# A nanobody against a Streptomyces DUF5753 domain-containing protein

Target sequence: MEYLESKYTDHFAAVAELEQQATLIQQFALTLIPGVFQTEAYARALFRAYRPNHTAEELDEAVVIRTKRSRILDGPMKPVVWTLLDESVLRRRVGGSQVMAEQLGRVADLAEAGRLRLHVLPYEVGAHALQQSLLTLMSFEDSAPVAYAEGFLTGNLMDDPALVTASQTAYALALSDALSREDSLALVRAAAEEHAHGQQ

Starting nanobody, numbered sequentially along its chain: QVQLQESGGGLVQAGGSLRLSCAASGSIPKNGIYTWYRQAPGKQREWVATMFSYGRKLYASSVEGRFTLSRDNAKNTVYLQMNSLKPEDTAVYYCNLNGSGEQYWGQGTQVTVSS

The predicted pose of the binder on its target:
């Protein structure tokens, strides 16, 4: 759940369980760093934007919940994760320049260490097949793949073969327009440096 | 255009069993995902179990080993067999169907487990 607490999208726990069982996760993010890669500071900035009148305790609790989700990356039986980011994810200063620099540094470090396969859709592509959606594809060793589409206050799990195939096709089309792994990593590191060195 | 009707709730003593039913009618999607949720008074809605269209079943850790999903395709009904019930299982249980990009909810059925 990248946007809100599970009370507004009733599939959060089921999706978290699916992610732990997946052998391959393919994500597309349009505006925000995917939750599994978020730093505490980035997650804190997001929660403040959604809940401006929160208590300090509510904020700390929300951050702990988000941090626990990222632990799928730490286990010995971890899925292969592909992450496709729109360039806009790199540019929005969630939490300000220092928070963004740290956040993008984390993504770049994970990509360089092989913990995720990173691709960026640069602005020069223009429109692409995933422009209007957030999408997660989950593949399993012993069962049919599942797609999850997320929006404001809603989330839809899909295992209908026609919907899963349409989602896979859209992901492949978008990926075919993306930068290579090397160029994507370089762009993310350059964006982190720009944030760190005061491109305010 | 899809209606869900839960049934099978009731009062039961701790250690007992109940079977909940979620009967679907109307324009039922061919490949639907059925999910059971529960909500106790004053608490957040909690995920219980999910039945995928290809037979995969997932359970929350709090119910795994005690609750079992099954279905009867001829009746368009998904069942939740609840064994070894505990007072903390007391809640309104809701059925959700997610199919073809749409979500449908039942009205809920009350389960009360006395100590």
């Amino acid at each position: 759940m990248e946007y809100l607490e599970s009370k507004y999208t009733d599939h959060f726990a089921a999706v978290a369980e699916l992610e732990q069982q997946a052998t391959l996760i393919q994500q597309f993010a349009l505006t925000l760093i995917p939750g599994v890669f978020q730093t505490e500071a980035y997650a804190r900035a997001l929660f403040r934007a959604y809940r401006p009148n929160h208590t300090a305790e509510e904020l700390d609790e929300a951050v702990v919940i988000r941090t626990k989700r990222s632990r799928i990356l730490d286990g010995p039986m971890k899925p292969v994760v592909w992450t496709l980011l729109d360039e806009s994810v790199l540019r929005r200063r969630v939490g300000g320049s220092q928070v963004m620099a740290e956040q993008l540094g984390r993504v770049a470090d994970l990509a360089e260490a092989g913990r995720l396969r990173l691709h960026v859709l640069p602005y020069e592509v223009g429109a692409h097949a995933l422009q209007q959606s957030l999408l997660t594809l989950m593949s399993f060793e012993d069962s049919a793949p599942v797609a999850y589409a997320e929006g404001f206050l809603t989330g839809n799990l899909m295992d209908d073969p026609a919907l899963v195939t349409a989602s896979q096709t859209a992901y492949a089309l978008a990926l075919s327009d993306a930068l290579s792994r090397e160029d994507s990593l370089a762009l993310v590191r350059a964006a982190a440096e720009e944030h760190a060195h005061g491109q305010q | 255009q899809v209606q869900l009707q839960e049934s099978g709730g009731g009062l039961v003593q701790a250690g007992g069993s109940l079977r909940l039913s979620c009967a679907a009618s109307g324009s039922i999607p061919k490949n639907g995902i059925y999910t059971w949720y529960r909500q106790a008074p004053g608490k957040q809605r909690e995920w219980v179990a999910t039945m995928f269209s290809y037979g995969r079943k997932l359970y929350a850790s709090s119910v795994e080993g005690r609750f079992t999903l099954s279905r009867d395709n001829a009746k368009n009904t998904v069942y939740l067999q609840m064994n070894s019930l505990k007072p903390e299982d007391t809640a309104v249980y809701y059925c959700n169907l997610n199919g073809s990009g749409e979500q449908y909810w039942g009205q809920g059925t009350q389960v009360t487990v006395s100590s």

All structures and binding outcomes here are computed by a model, not measured.

## The CDR loops around target D159

Problem: What follows from I to R at position 33, Y to R at position 54 and S to T at position 100? Binder I33 rests on target L157, M158 and D159, Y54 lies against target A144, D159 and P161, and S100 grazes target L163.

Solution: The variant is far less likely to bind, by the model, than the starting design, which remains the current lead. It finds no reliable pose. Arginine may suit these partly nonpolar surfaces poorly.

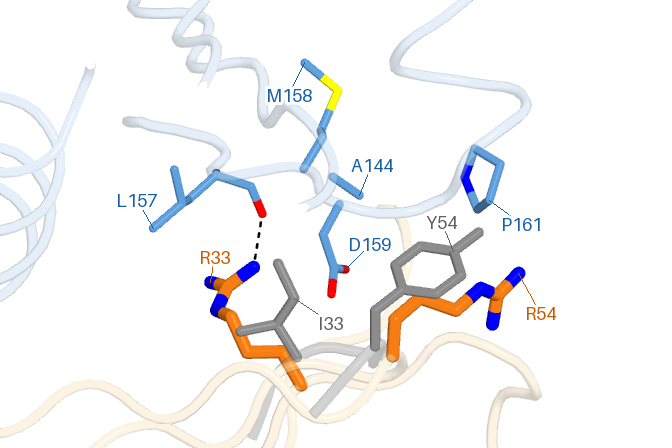
Replacements I33R and Y54R near target L157, D159 and P161, with old side chains gray, new ones orange and target residues blue. Here and below, any dashes link polar atoms that lie close in one sampled model; a bond that most other predictions lack is treated as absent in the text.

Problem: How do S to R at position 53, Y to N at position 54 and Q to H at position 103 fare? Binder S53 hydrogen-bonds to target D159 through side chain and backbone, Y54 contacts target P161, and Q103 bonds to target G155 and N156.

Solution: The variant ranks about level with the current lead and is not kept. R53 retains the backbone bond and reaches target D160 and P161, H103 meets target H11, and N54 makes little contact. Gains and losses may cancel.

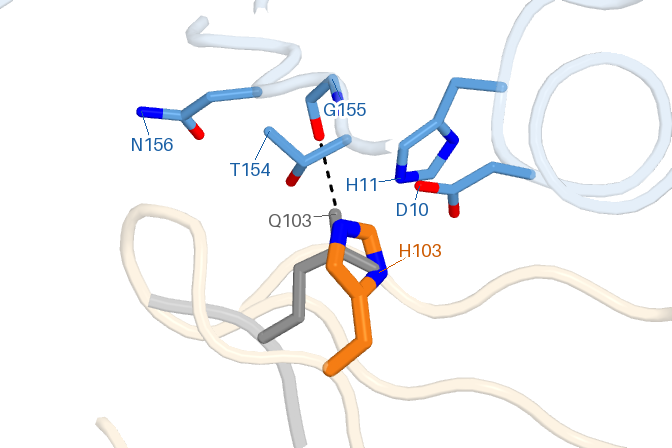
Q103H near target H11, G155 and N156.

Problem: What about S to N at position 53, R to Y at position 56 and N to L at position 98? Binder S53 bonds to target D159 and N98 to target H11, while R56 bonds to target Q21 and S143 and rests on F140.

Solution: A much weaker binder is expected, and its placement is uncertain. Disturbing three hydrogen-bonding sites together may be too costly.

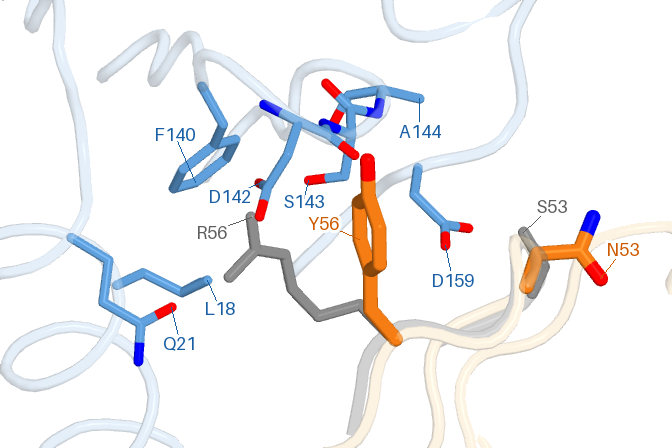
R56Y and S53N, laid onto the earlier pose, near target Q21, F140 and D159.

Problem: Does the interface accept I to M at position 33, Y to N at position 54 and R to N at position 56? The old residues touch target L157, P161 and Q21, respectively.

Solution: The combination is computed to be highly unfavorable, with no dependable pose. N54 was tolerated earlier, so suspicion falls on M33 or the shortened side chain at 56.

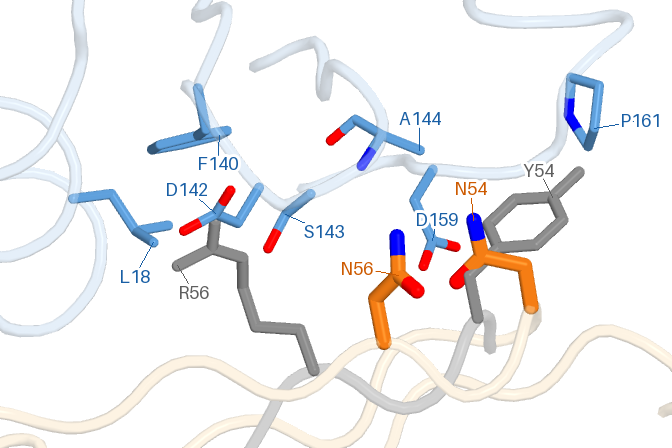
R56N and Y54N near target F140, S143 and P161.

Problem: What comes of S to G at position 53, Y to V at position 54 and S to L at position 100? Binder S53 and Y54 meet target D159, and S100 brushes target L163.

Solution: This variant ranks lower and is dropped. G53 and V54 bond to target D159 through their backbones, and L100 still only skims target L163. Losing the serine hydroxyl and the ring's contact with target P161 may explain the decline.

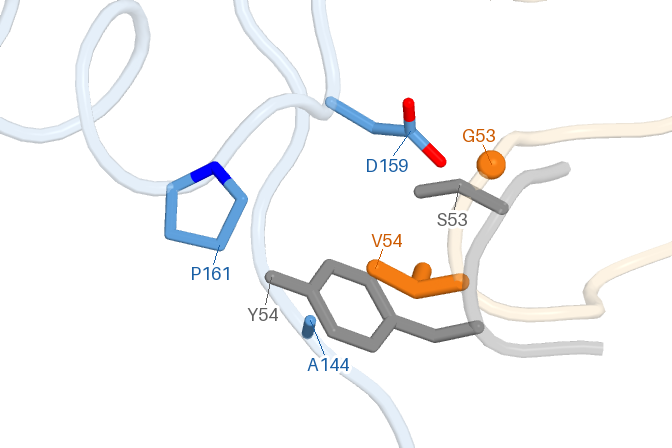
Y54V and S53G near target A144, D159 and P161.

Problem: How does the model treat I to V at position 33, S to K at position 53 and R to H at position 56? Binder I33 and S53 contact target D159, and R56 reaches target Q21.

Solution: Predicted binding is far weaker, and no pose is convincing. Histidine may fall short of target Q21, though any of the replacements could be responsible.

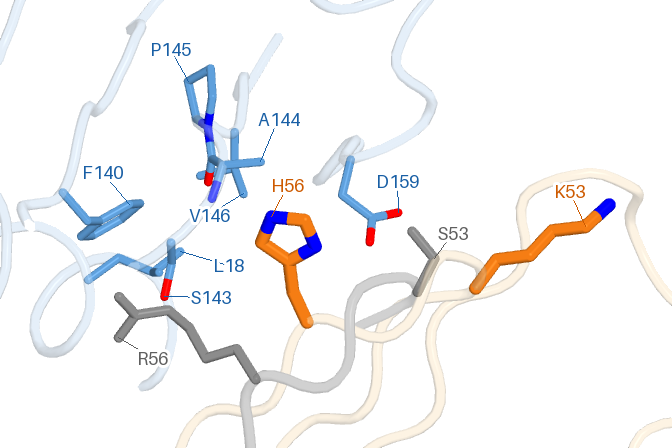
R56H and S53K near target F140, S143 and D159.

## CDR2 between the target's helix and strands

Problem: What do T to D at position 50 and S to G at position 100 do? Binder T50 and S100 only graze target A14 and L163, respectively.

Solution: The variant ranks far lower and lacks a reliable pose. Those faint contacts do not explain it, although an aspartate might be repelled by this acidic surface.

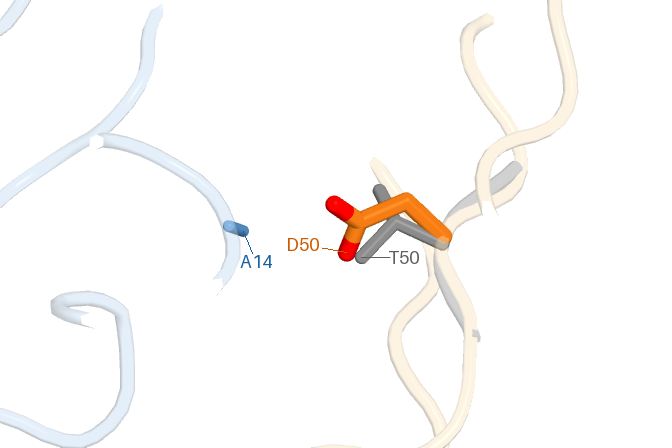
T50D, laid onto the earlier pose, near target A14.

Problem: What is the effect of F to L at position 52 alone? The binder's ring lies against target L18, V146 and D159.

Solution: The variant is predicted to bind more tightly and becomes the current lead. L52 contacts target L157 and D159, and binder N31 gains a hydrogen bond to target D160, although contacts with target M158 and G155 are lost. The smaller hydrophobic side chain may let the loops settle more comfortably.

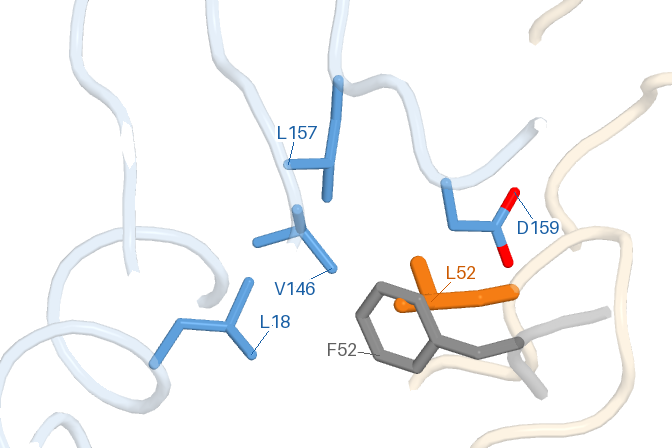
F52L among target L18, V146, L157 and D159.

Problem: With L52 in place, what about T to I at position 50 and Y to P at position 54? Binder T50 brushes target A14. Y54 now lies along target D159 to P161, its backbone bonded to D159.

Solution: Binding becomes much less likely, by the model, with no settled pose. Proline lacks a backbone NH and restricts loop shape, but I50 may also contribute.

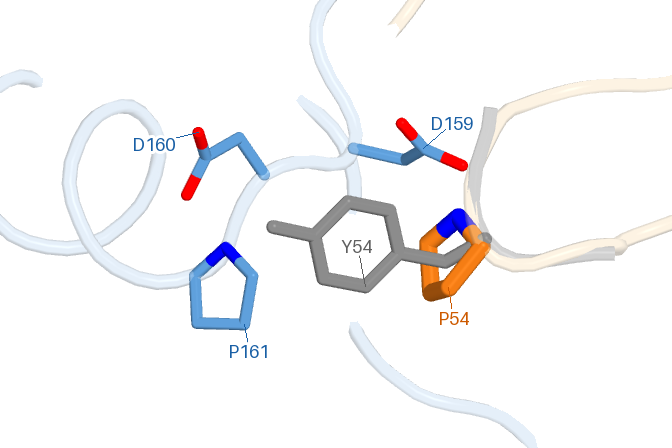
Y54P, laid onto the earlier pose, near target D159, D160 and P161.

Problem: How do L to V at position 52, S to T at position 53 and R to L at position 56 compare? Binder L52 touches target L157, S53 bonds to target D159, and R56 meets target Q21 and F140.

Solution: The variant ranks far below the current lead and cannot be placed reliably. Leucine cannot reproduce arginine's bond to target Q21, which may be part of the reason.

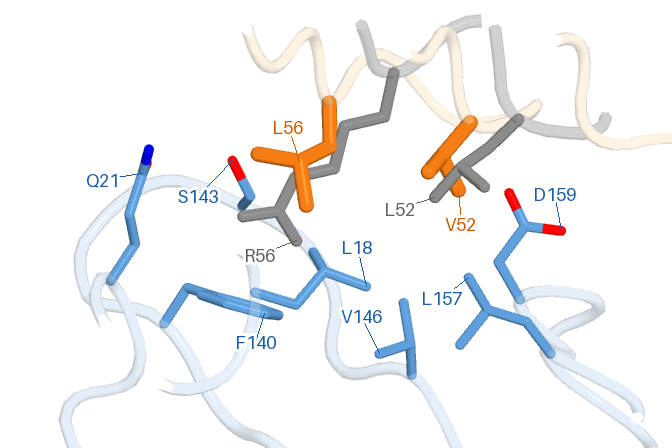
R56L and L52V near target Q21, F140 and L157.

Problem: What happens with Y to V at position 54, L to Y at position 58 and Y to W at position 59? Binder Y54 covers target P161, L58 rests on target L18, and Y59 skims target E17.

Solution: These replacements are computed to be strongly unfavorable, leaving the pose uncertain. Larger rings might crowd the target's helix, but none is tested alone.

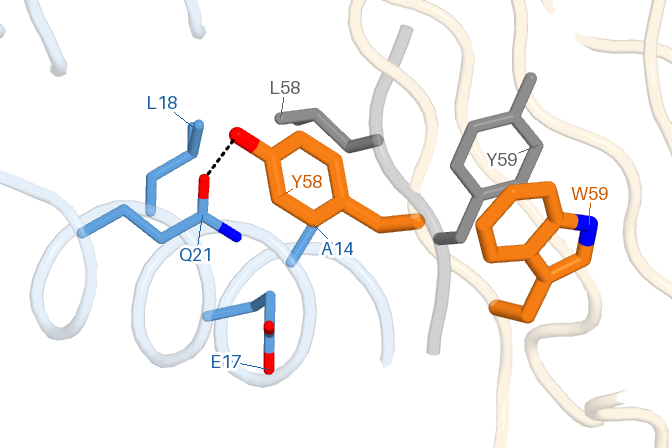
L58Y and Y59W near target E17, L18 and Q21.

## The CDR2 tip and target Q21

Problem: What does R to G at position 56 do by itself? The binder's arginine bonds to target Q21 and leans on F140.

Solution: The variant is expected to be a far weaker binder, with no trustworthy pose. Glycine removes both the polar tip and the long stem, suggesting that this side chain anchors the loop.

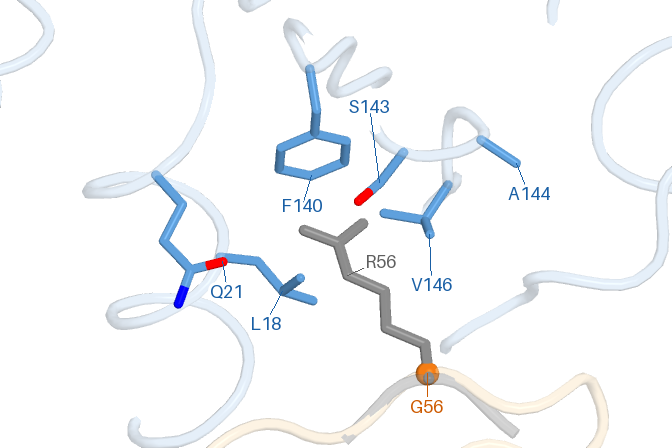
R56G, laid onto the earlier pose, near target Q21 and F140.

Problem: What results from N to S at position 31, L to Y at position 52 and R to K at position 56? The old residues contact target D160, L157 and Q21, respectively.

Solution: The model ranks this variant far lower and finds no firm pose. Tyrosine may be too bulky where leucine outranked phenylalanine.

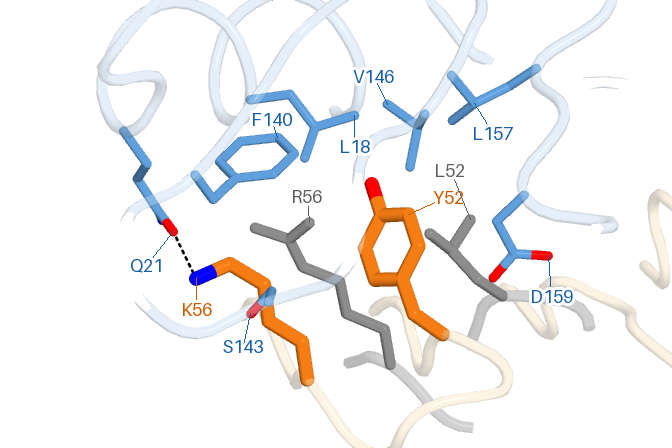
R56K and L52Y near target Q21, F140 and L157.

Problem: How does R to L at position 56 fare alone? Binder R56 touches target Q21 and F140.

Solution: It is predicted to bind much more weakly. L56 loses both contacts and only brushes target L18 and S143, so a shorter, purely nonpolar side chain seems insufficient.

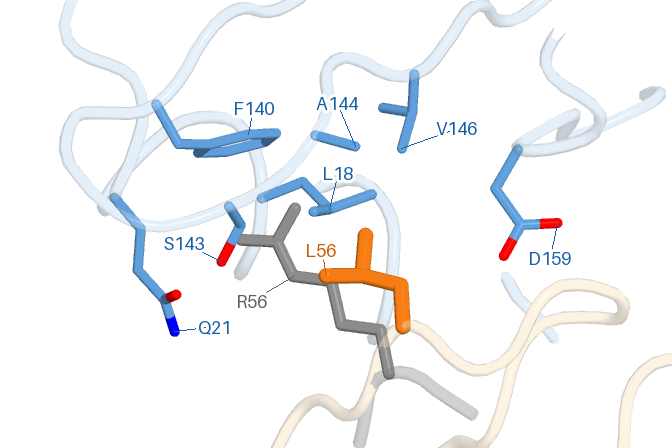
R56L near target L18, Q21, F140 and S143.

Problem: What about Y to F at position 54 with R to K at position 56? Binder Y54 lies along target D159 to P161, and R56 meets target Q21 and F140.

Solution: The pair is computed to be favorable, giving a new current lead. F54 rests on target P161, while K56 keeps the Q21 bond and F140 contact and adds target L18. Binder N98 gains a bond to the backbone of target L157, though the N31 bond and binder R45's salt bridge to target D10 disappear. Lysine plausibly preserves the needed reach and charge, but the credit cannot be divided.

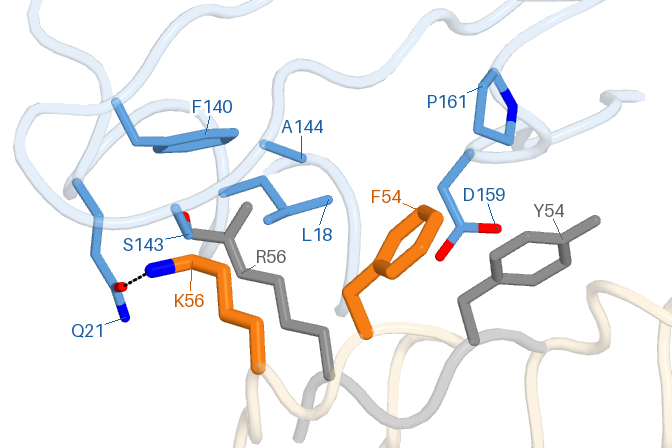
R56K and Y54F near target L18, Q21, F140 and P161.

## The binder loops facing target D160 to L163

Problem: What follows from F to P at position 54? The binder's ring sits on target P161.

Solution: This variant is far less likely to bind, by the model, and has no reliable pose. Since asparagine was tolerated in one combination, proline's backbone constraints may matter more than the missing ring.

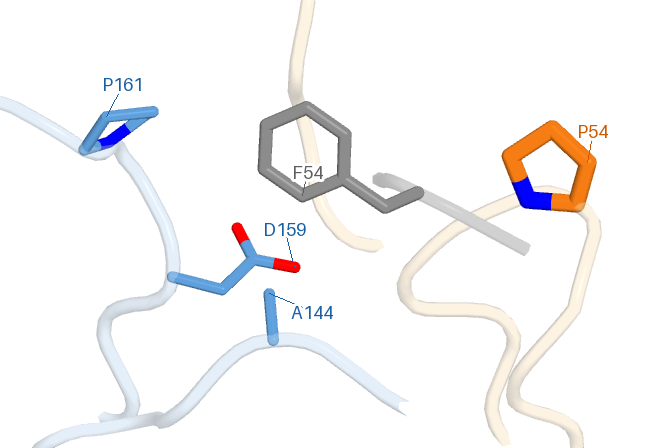
F54P, laid onto the earlier pose, near target D159 and P161.

Problem: How do N to S at position 31, S to M at position 100 and G to P at position 101 fare? Binder N31 touches target D160, S100 grazes target N156, D160 and L163, and G101 brushes target N156.

Solution: A stronger binder is expected, and it becomes the current lead. S31 hydrogen-bonds to target D160, M100 spreads over target M158, D159, D160 and L163, and binder R45 regains its salt bridge. P101 makes no steady contact but may stiffen CDR3. The individual contributions are unknown.

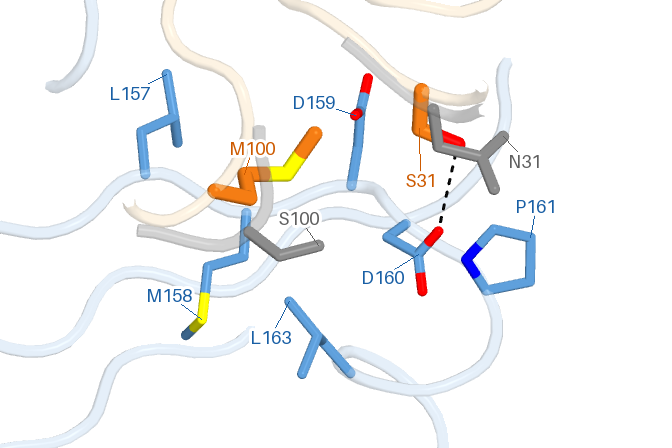
S100M and N31S near target M158, D160 and L163.

## The whole interface

The best design carries S31, L52, F54, K56, M100 and P101. It ranks far higher than the start, with a confidently predicted interface.

Final sequence: QVQLQESGGGLVQAGGSLRLSCAASGSIPKSGIYTWYRQAPGKQREWVATMLSFGKKLYASSVEGRFTLSRDNAKNTVYLQMNSLKPEDTAVYYCNLNGMPEQYWGQGTQVTVSS

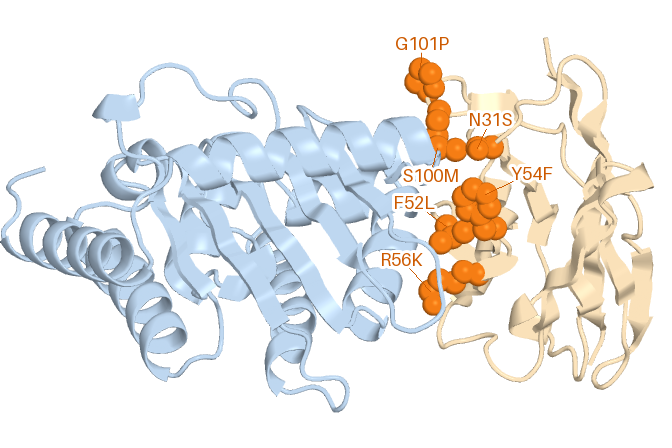
The final complex, with the target pale blue, the binder pale orange and changed side chains as orange spheres.

The predictions favor a long, positively charged side chain at binder position 56, reaching target Q21 across F140. Small hydrogen-bonding residues at 31 and 53 suit target D160 and D159. Nonpolar contacts come from binder I33 on target L157, F54 on target P161 and M100 on target M158 and L163. Leucine is preferred to phenylalanine at 52, although it has no steady contact in the final model. Binder Y37, R45, W47 and L58 hold the target helix spanning D10 to L18, and binder N98 bonds to the backbone of target L157.

The clearest things to avoid, by the model, are glycine or leucine at 56 and proline at 54. Tyrosine at 52 and replacements at 33 or 50 also look risky, but appear only in combinations.